# Fitting a nanobody to a DUF4314 protein

The surface covered by the nanobody in this study was a patch of strands and loops, rich in acidic residues mixed with hydrophobic ones, on a bacterial DUF4314 domain-containing protein.

Target sequence: MELEVGDSVIVKTGVVDPDFGFDIGGWQGRVKEVDDDDMVFIAWDSVTLQQMGLDLIIRCENENLDWQVMTLWQTEVEKTMSRDSKKDVISATSVLKLEIIDDPRFNAYQ

Starting nanobody: QVQLQESGGGLVQAGGSLRLSCAASEHSSSILQMGWFRQAPGKEREFVAAILKLGGSTYYADSVKGRFTISRDNAKRTQYLQMSSLKPEDTAVYYCAASLRRWPTTSESNYDYWGQGTQVTVSS

In silico complex, binder last:
């Protein structure tokens, strides 16, 4: 499998985020960059951002992590059909950022 | 183990410029971002800037946005912090750091490798 910038990808079943231990199988996004070390940089699509949940996103914000993107091994993903547009990602991100500010779990003074 | 070596610190007048460099001793495919932190006397170490290995995305502390620019030379495994419009408040020991985290991060607890620091002193 050869990944290119702009490809839509899905995270393979059974893949776990090593930082928090979440099951991230089925998350989907777009390839932003690939490298010679078999890594891929992914921006999550709007459906994944919505499914990720405000709970996880608030936790990321409070720990100063960027929840919109992730680096994975190319072997952890596979190509898939796109299910949204880049405009959908911008809209979903904007809505989530507003919801974060109003959530009582959010610590604005980090 | 990767070792990080800072250089370029020194004394500079307010309003001046300085460029810090950080070189890695060897290649590591697991290093996914490089960053700079600083610690002024009597204060906690704080995030300054970070740059991702892939995609080139950059992150800056609000206090340095528009004045500092982080960049990376992948061929030389070196990152740079160009500091402009320096203020006395920028006086600190500046540390180069590298992270293995899959999520981009600005939290020092998520950085795995650290340099020994280089002093930057901005006189009024």
């Amino acid at each position: 499998m050869e990944l290119e910038v702009g490809d839509s990808v899905i995270v393979k079943t059974g893949v776990v985020d090593p930082d928090f231990g979440f099951d991230i199988g089925g998350w989907q996004g777009r390839v932003k960059e690939v490298d010679d070390d078999d890594m891929v940089f992914i921006a999550w699509d709007s459906v994944t951002l919505q499914q990720m949940g405000l709970d996880l996103i608030i936790r990321c914000e409070n720990e100063n992590l960027d929840w919109q993107v992730m680096t994975l091994w190319q072997t952890e993903v596979e190509k898939t059909m796109s299910r949204d547009s880049k405009k959908d990602v911008i809209s979903a991100t904007s809505v989530l950022k507003l919801e974060i500010i109003d959530d009582p779990r959010f610590n604005a003074y980090q | 183990q990767v070792q990080l070596q800072e250089s370029g610190g020194g004394l500079v007048q307010a309003g001046g410029s300085l460029r810090l460099s950080c070189a890695a001793s060897e290649h590591s495919s697991s290093i996914l971002q490089m960053g700079w932190f600083r610690q002024a006397p009597g204060k906690e170490r704080e995030f300054v800037a970070a740059i991702l290995k892939l995609g080139g995305s950059t992150y800056y502390a609000d206090s340095v946005k528009g004045r500092f620019t982080i960049s990376r030379d992948n061929a030389k495994r070196t990152q740079y912090l160009q500091m402009s419009s320096l203020k006395p408040e920028d006086t600190a020991v500046y540390y180069c750091a590298a992270s293995l985290r899959r999520w981009p991060t600005t939290s020092e607890s998520n950085y795995d490798y650290w340099g020994q620091g280089t002093q930057v002193t901005v006189s009024s």

All structures were computed, and each change in binding is a model's prediction of interface quality rather than a measurement. Residues are numbered sequentially along each chain, not by an antibody scheme.

In the starting model, the nanobody's CDR1 loop lay against the target's Asp37, Met39 and Thr71. CDR2 covered the stretch from Glu33 to Phe41, while CDR3 reached the loops around Asp19 and Asp66. Each candidate carried substitutions in the nanobody and was compared with the reference, the best design up to that point. Contact partners named below belong to the target.

## 1. S29N and R102N

With S29N in CDR1 and R102N in CDR3, predicted binding was weaker. Asn29 rested against Asp37 as serine had. Asn102 kept the contact with Pro18 and the backbone pairing with Thr71, and added hydrogen bonds to Asp19 and Thr71, but lost arginine's salt bridge to Glu76. That charge pair may have been worth more than the new bonds, although the two substitutions were not separated.

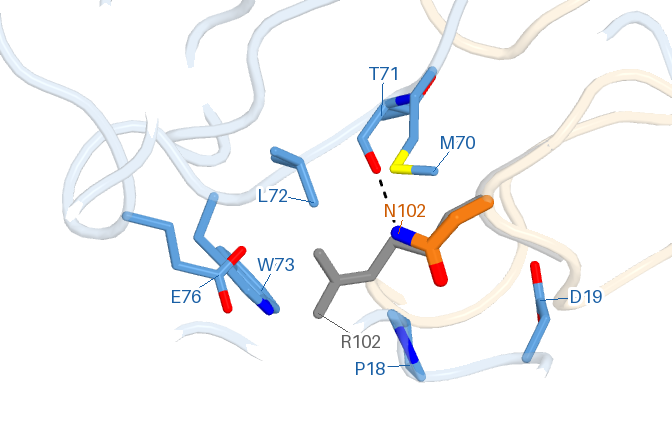
R102N near target Pro18, Asp19, Thr71 and Glu76, with the old side chain gray, the new one orange and target residues blue. Each close-up shows one of several predicted models, with close polar atoms joined by dashes; the description keeps to bonds found in a majority of the models.

## 2. S107G

The CDR3 substitution S107G raised predicted affinity. Serine had only grazed Glu63 and Asn64, and glycine remained marginally in touch with Asn64, so the contacts did not explain the gain. Glycine permits backbone angles that other residues resist, which may have helped the loop settle. This candidate became the reference.

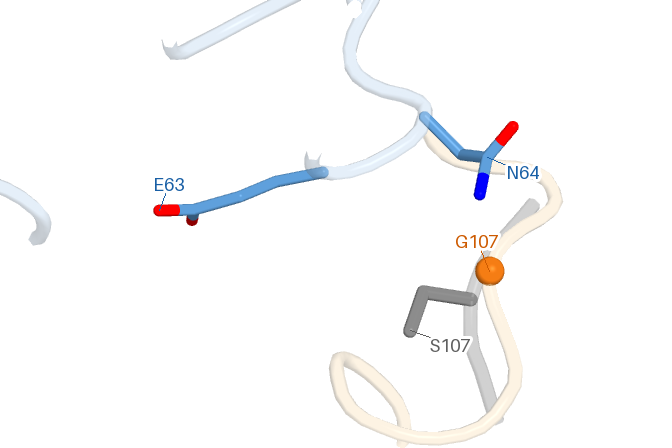
S107G beside target Glu63 and Asn64.

## 3. T106E

T106E, also in CDR3, was predicted to bind worse. Both threonine and glutamate made a backbone-to-backbone hydrogen bond with Asn64, so no lost contact accounted for the result. An added negative charge may have been unwelcome on this acidic surface.

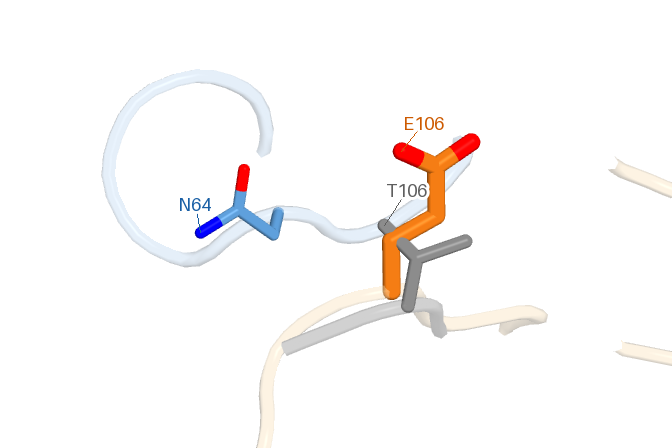
T106E beside target Asn64.

## 4. S57N and R102I

When S57N in CDR2 was combined with R102I, predicted affinity fell sharply, and the model could not place the nanobody with confidence. Ser57 had merely brushed Phe41, whereas Arg102 had lain against Pro18 and Met70, hydrogen-bonded to Asp19 and Thr71, and paired with Glu76. Isoleucine cannot form that salt bridge, making it the likelier, though unproven, cause.

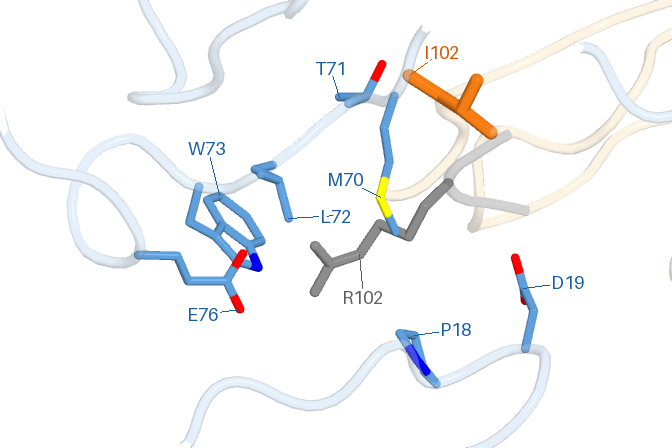
R102I, overlaid on the earlier design's pose, near target Pro18, Asp19, Met70, Thr71 and Glu76.

## 5. S29W and G55H

S29W in CDR1 and G55H in CDR2 left predicted binding essentially unchanged. Ser29 had been at the fringe of Trp73, and tryptophan found no stable partner. His55 lay against Lys32, Glu33 and Phe41, where glycine had scarcely reached Glu33. The extra contact brought no net benefit, and the reference was retained.

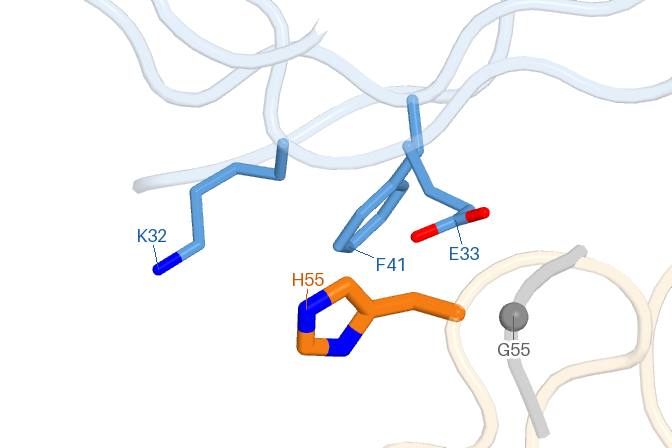
G55H beside target Lys32, Glu33 and Phe41.

## 6. W103Y and P104K

Predicted affinity was lower for the CDR3 pair W103Y and P104K. Trp103 had hydrogen-bonded to Asp17 and occupied a pocket that included Trp27, Cys60, Leu65, Trp67 and Met70. Tyrosine kept the bond and touched Phe20, but reached neither target tryptophan. Lys104 gained a salt bridge to Asp66 while giving up proline's packing against Phe41 and Val69. The new charge pair apparently could not repay the lost hydrophobic contact.

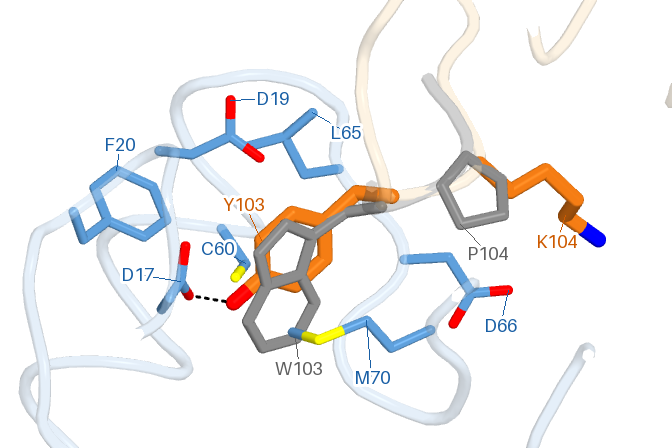
W103Y and P104K near target Asp17, Phe20, Leu65, Asp66 and Met70.

## 7. L32R and G55Q

Introducing L32R in CDR1 with G55Q in CDR2 weakened predicted binding. Arg32 preserved leucine's contacts with Met39 and Thr71 and added a hydrogen bond to the Thr71 backbone. Gln55, like glycine, hardly met Glu33. The contacts offered no clear explanation, though placing a charge against methionine without an acidic partner could have been costly.

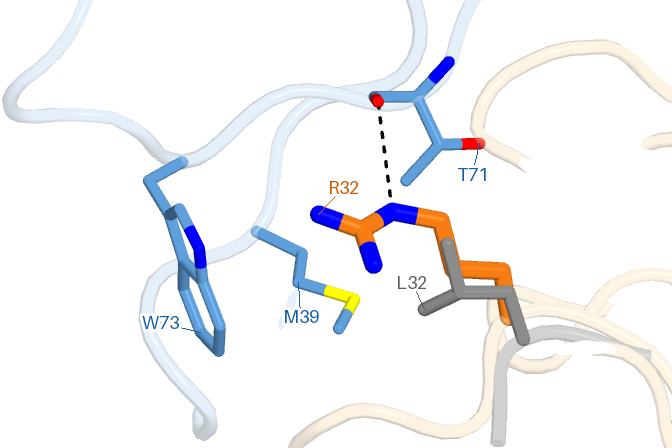
L32R near target Met39, Thr71 and Trp73.

## 8. R101E and P104I

The candidate with R101E and P104I in CDR3 was predicted to bind far worse, and its pose was unreliable. Arg101 had rested against Asp19, which glutamate would be expected to repel. Pro104 had contacted Phe41, Asp66 and Val69, and isoleucine, though hydrophobic, lacks the ring that restrains the backbone. Either change could have unsettled the loop.

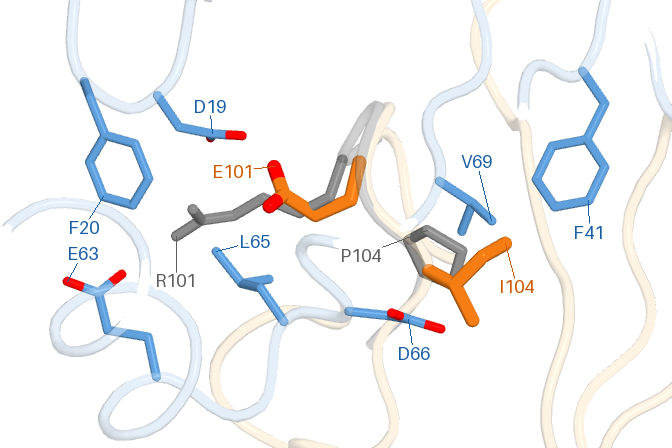
P104I and R101E near target Asp19, Phe41, Asp66 and Val69.

## 9. L52Q and S57I

Two CDR2 substitutions, L52Q and S57I, gave stronger predicted binding. Gln52 kept leucine's contact with Phe41 and added a hydrogen bond to Thr71. Ile57 packed against the Phe41 ring, which serine had only skimmed. Fuller coverage of that ring and the new polar contact were both plausible contributors, and the pair passed into the new reference.

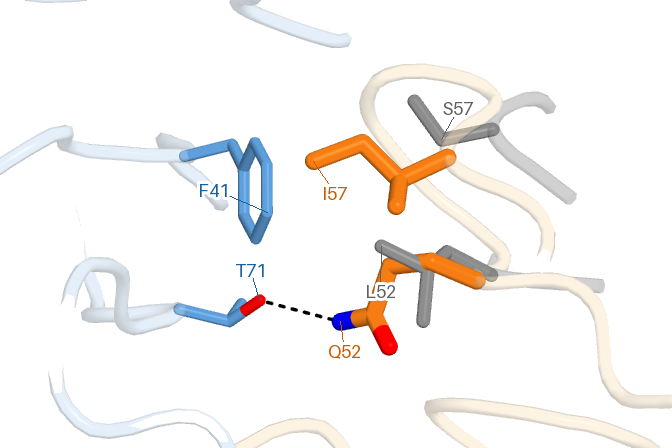
L52Q and S57I beside target Phe41 and Thr71.

## 10. W103L and P104N

Predicted affinity decreased steeply with W103L and P104N, and no dependable binding pose emerged. Leucine is smaller than tryptophan and cannot donate its side-chain hydrogen bond to Asp17. Asparagine replaced the rigid, nonpolar ring beside Phe41 and Val69 with a polar group. The pair probably undermined two adjacent anchors at once.

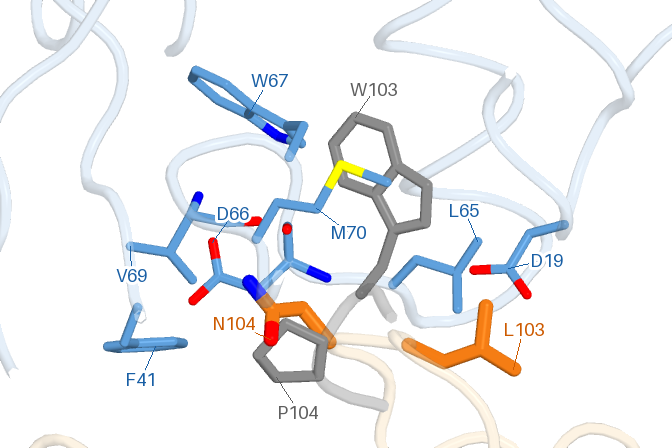
W103L and P104N, overlaid on the earlier design's pose, near target Phe41, Asp66, Trp67, Val69 and Met70.

## 11. W103L and N110D

Pairing W103L with N110D in CDR3 lowered predicted affinity. Leu103 contacted Phe20, Leu65 and Met70, but lost the Asp17 hydrogen bond and much of the pocket, including Trp27, Cys60 and Trp67. Asp110 could not donate asparagine's hydrogen bond to the Glu63 backbone. The decline was milder than in candidate 10, suggesting that replacing Pro104 had added to the damage there.

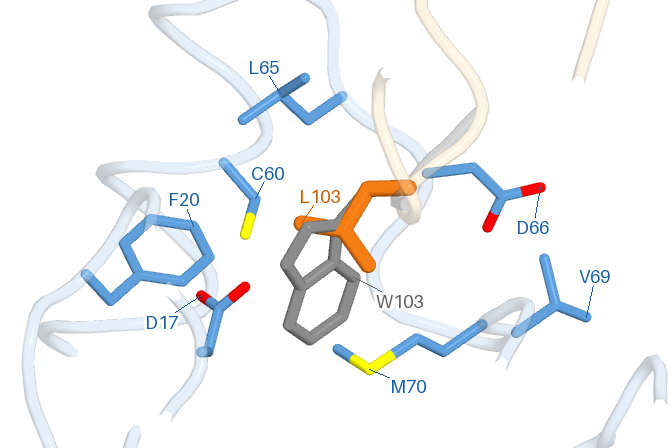
W103L near target Asp17, Phe20, Cys60, Leu65 and Met70.

## 12. R101P and P104G

For R101P with P104G, predicted binding was much weaker, and the nanobody's placement was uncertain. Proline could not reproduce the salt bridge that Arg101 made with Asp19 in the reference, and glycine left no side chain to meet Phe41 and Val69. Stiffening one position while loosening another may also have reshaped CDR3.

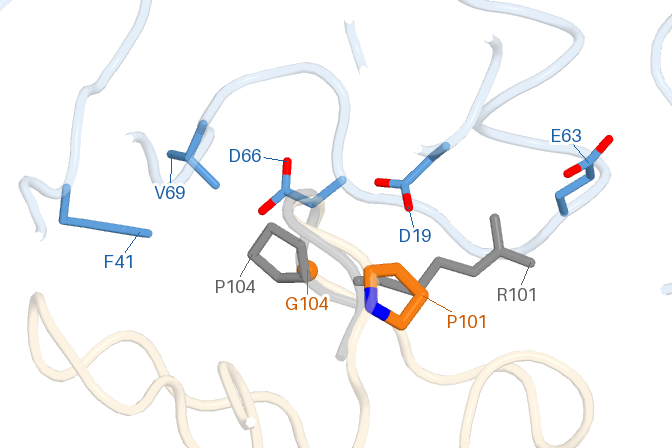
P104G and R101P near target Asp19, Phe41, Asp66 and Val69.

## 13. R102S and P104N

R102S together with P104N caused a large drop in predicted affinity, leaving no trustworthy pose to inspect. Serine lacks the length and charge of the arginine that had paired with Glu76, and asparagine again displaced the proline. Both residues flanking the nanobody's Trp103 had made backbone hydrogen bonds to the target, so changing them together may have misaligned the whole segment.

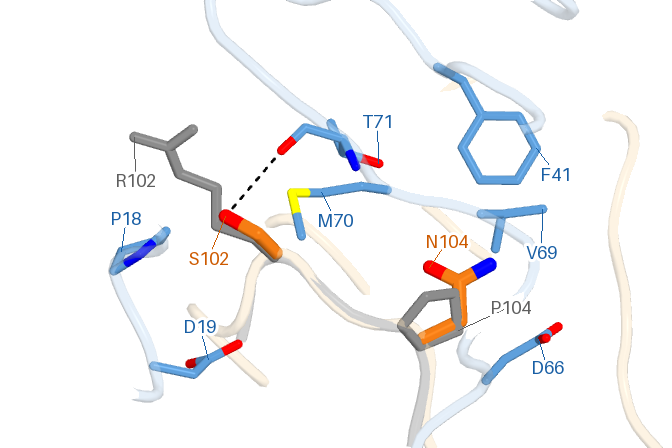
R102S and P104N near target Pro18, Phe41, Asp66, Val69 and Thr71.

## 14. L54V and R101L

With L54V in CDR2 and R101L in CDR3, the nanobody was predicted to bind better. Val54 kept leucine's contacts with Glu33, Asp35, Met39, Val40 and Phe41 and added Val34. Leu101 gave up the salt bridge to Asp19 but packed against both Asp19 and Phe20. Elsewhere in the nanobody, Ile57 reached Glu33 and Trp103 reached Phe22.

Closer nonpolar fit was a reasonable explanation, though neither substitution was tested alone. The Asp19 salt bridge was evidently dispensable, which cast more suspicion on the Pro104 replacements in candidates 8 and 12. This design became the reference.

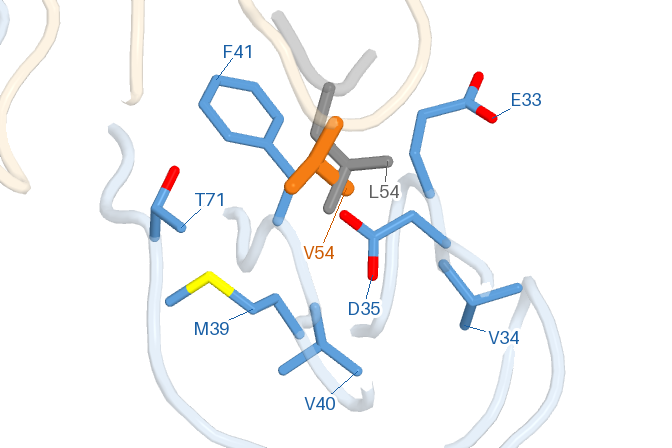
L54V beside target Glu33, Val34, Asp35, Met39, Val40 and Phe41.

## 15. Y59F and G107I

Y59F in CDR2 plus G107I in CDR3 made predicted affinity much lower. Without tyrosine's hydroxyl, Phe59 lost the hydrogen bond to Asp66 and nearly all contact with it. Ile107 pressed against Asn64, and the nanobody's neighboring Thr106 exchanged its backbone pairing with Asn64 for a different hydrogen bond. A branched side chain may have distorted a turn that glycine suited.

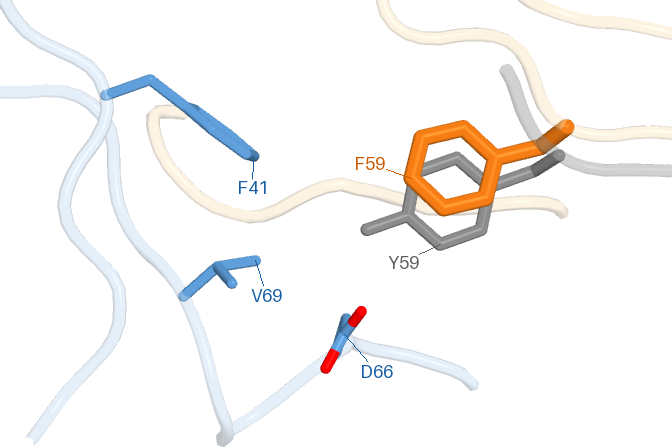
Y59F near target Phe41, Asp66 and Val69.

## 16. N110H

The single substitution N110H made no appreciable difference to predicted affinity. Histidine preserved asparagine's hydrogen bond to the Glu63 backbone, added another to Glu63, and lay against Phe20 and Leu65. As in candidate 5, a richer set of contacts did not translate into a gain, and the reference stood.

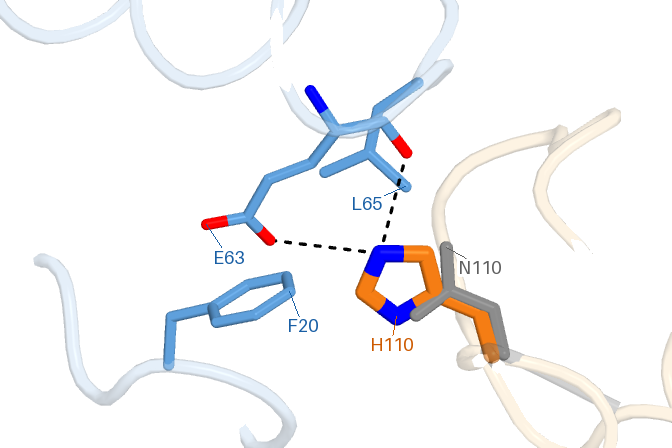
N110H beside target Phe20, Glu63 and Leu65.

## 17. Y59S and W103Y

Predicted binding weakened with Y59S and W103Y. Ser59 lost tyrosine's hold on Asp66 and had no consistent partner. Tyr103 retained the Asp17 hydrogen bond and most pocket contacts but missed Phe22 and Trp27, while the nanobody's Leu101 lost Phe20. Because this candidate also lacked Tyr59 yet declined less than candidate 15, G107I may have contributed substantially to that earlier loss.

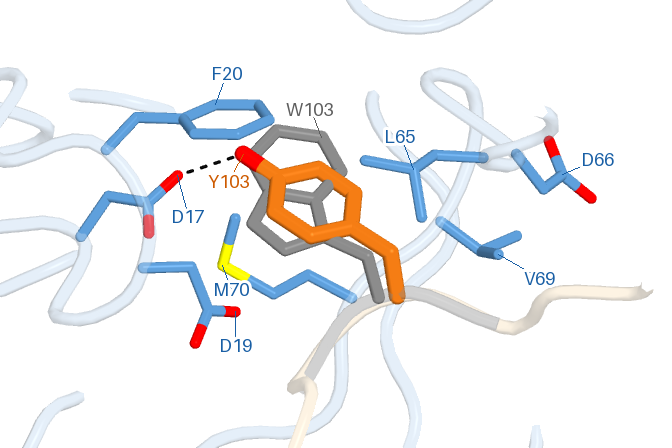
W103Y near target Asp17, Asp19, Phe20, Leu65 and Met70.

## The resulting design

Candidate 14 was the best overall, carrying L52Q, L54V, S57I, R101L and S107G. Its predicted binding was far stronger than that of the starting nanobody, and its interface was modelled with confidence.

Final nanobody: QVQLQESGGGLVQAGGSLRLSCAASEHSSSILQMGWFRQAPGKEREFVAAIQKVGGITYYADSVKGRFTISRDNAKRTQYLQMSSLKPEDTAVYYCAASLLRWPTTGESNYDYWGQGTQVTVSS

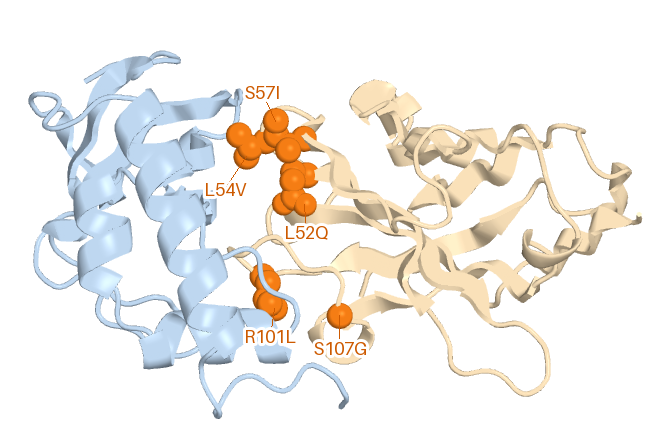
The final complex, with the target pale blue, the nanobody pale orange and side chains that differ from the start as orange spheres.

## What the target wants from a binder

The predictions favored a CDR3 core of Arg102, Trp103 and Pro104: a long positive side chain to reach the target's Glu76, a large aromatic hydrogen-bond donor for the pocket by Asp17, and a rigid nonpolar ring against Phe41 and Val69. Every candidate that altered this core had weaker predicted binding, although each carried two substitutions. Around it, the models favored leucine at 101 against the target's Phe20, glycine at 107, and a hydrogen-bond donor such as asparagine or histidine at 110.

In CDR2, they favored compact hydrophobic residues at 54 and 57 over the target's Phe41 and its neighbors. Gln52 accompanied these, though its bond to Thr71 was absent from the final model. Tyr59 held the target's Asp66, and Lys53, which was never varied, paired with Asp35 and Asp37.

The predictions argued against adding acidic residues to CDR3, shrinking the side chain at 103, replacing Pro104 or putting bulk at 107. Extra contacts at 55 and 110 brought no evident advantage. Despite its acidity, this surface appeared to reward close hydrophobic fit, with positive charge placed where it had a specific partner.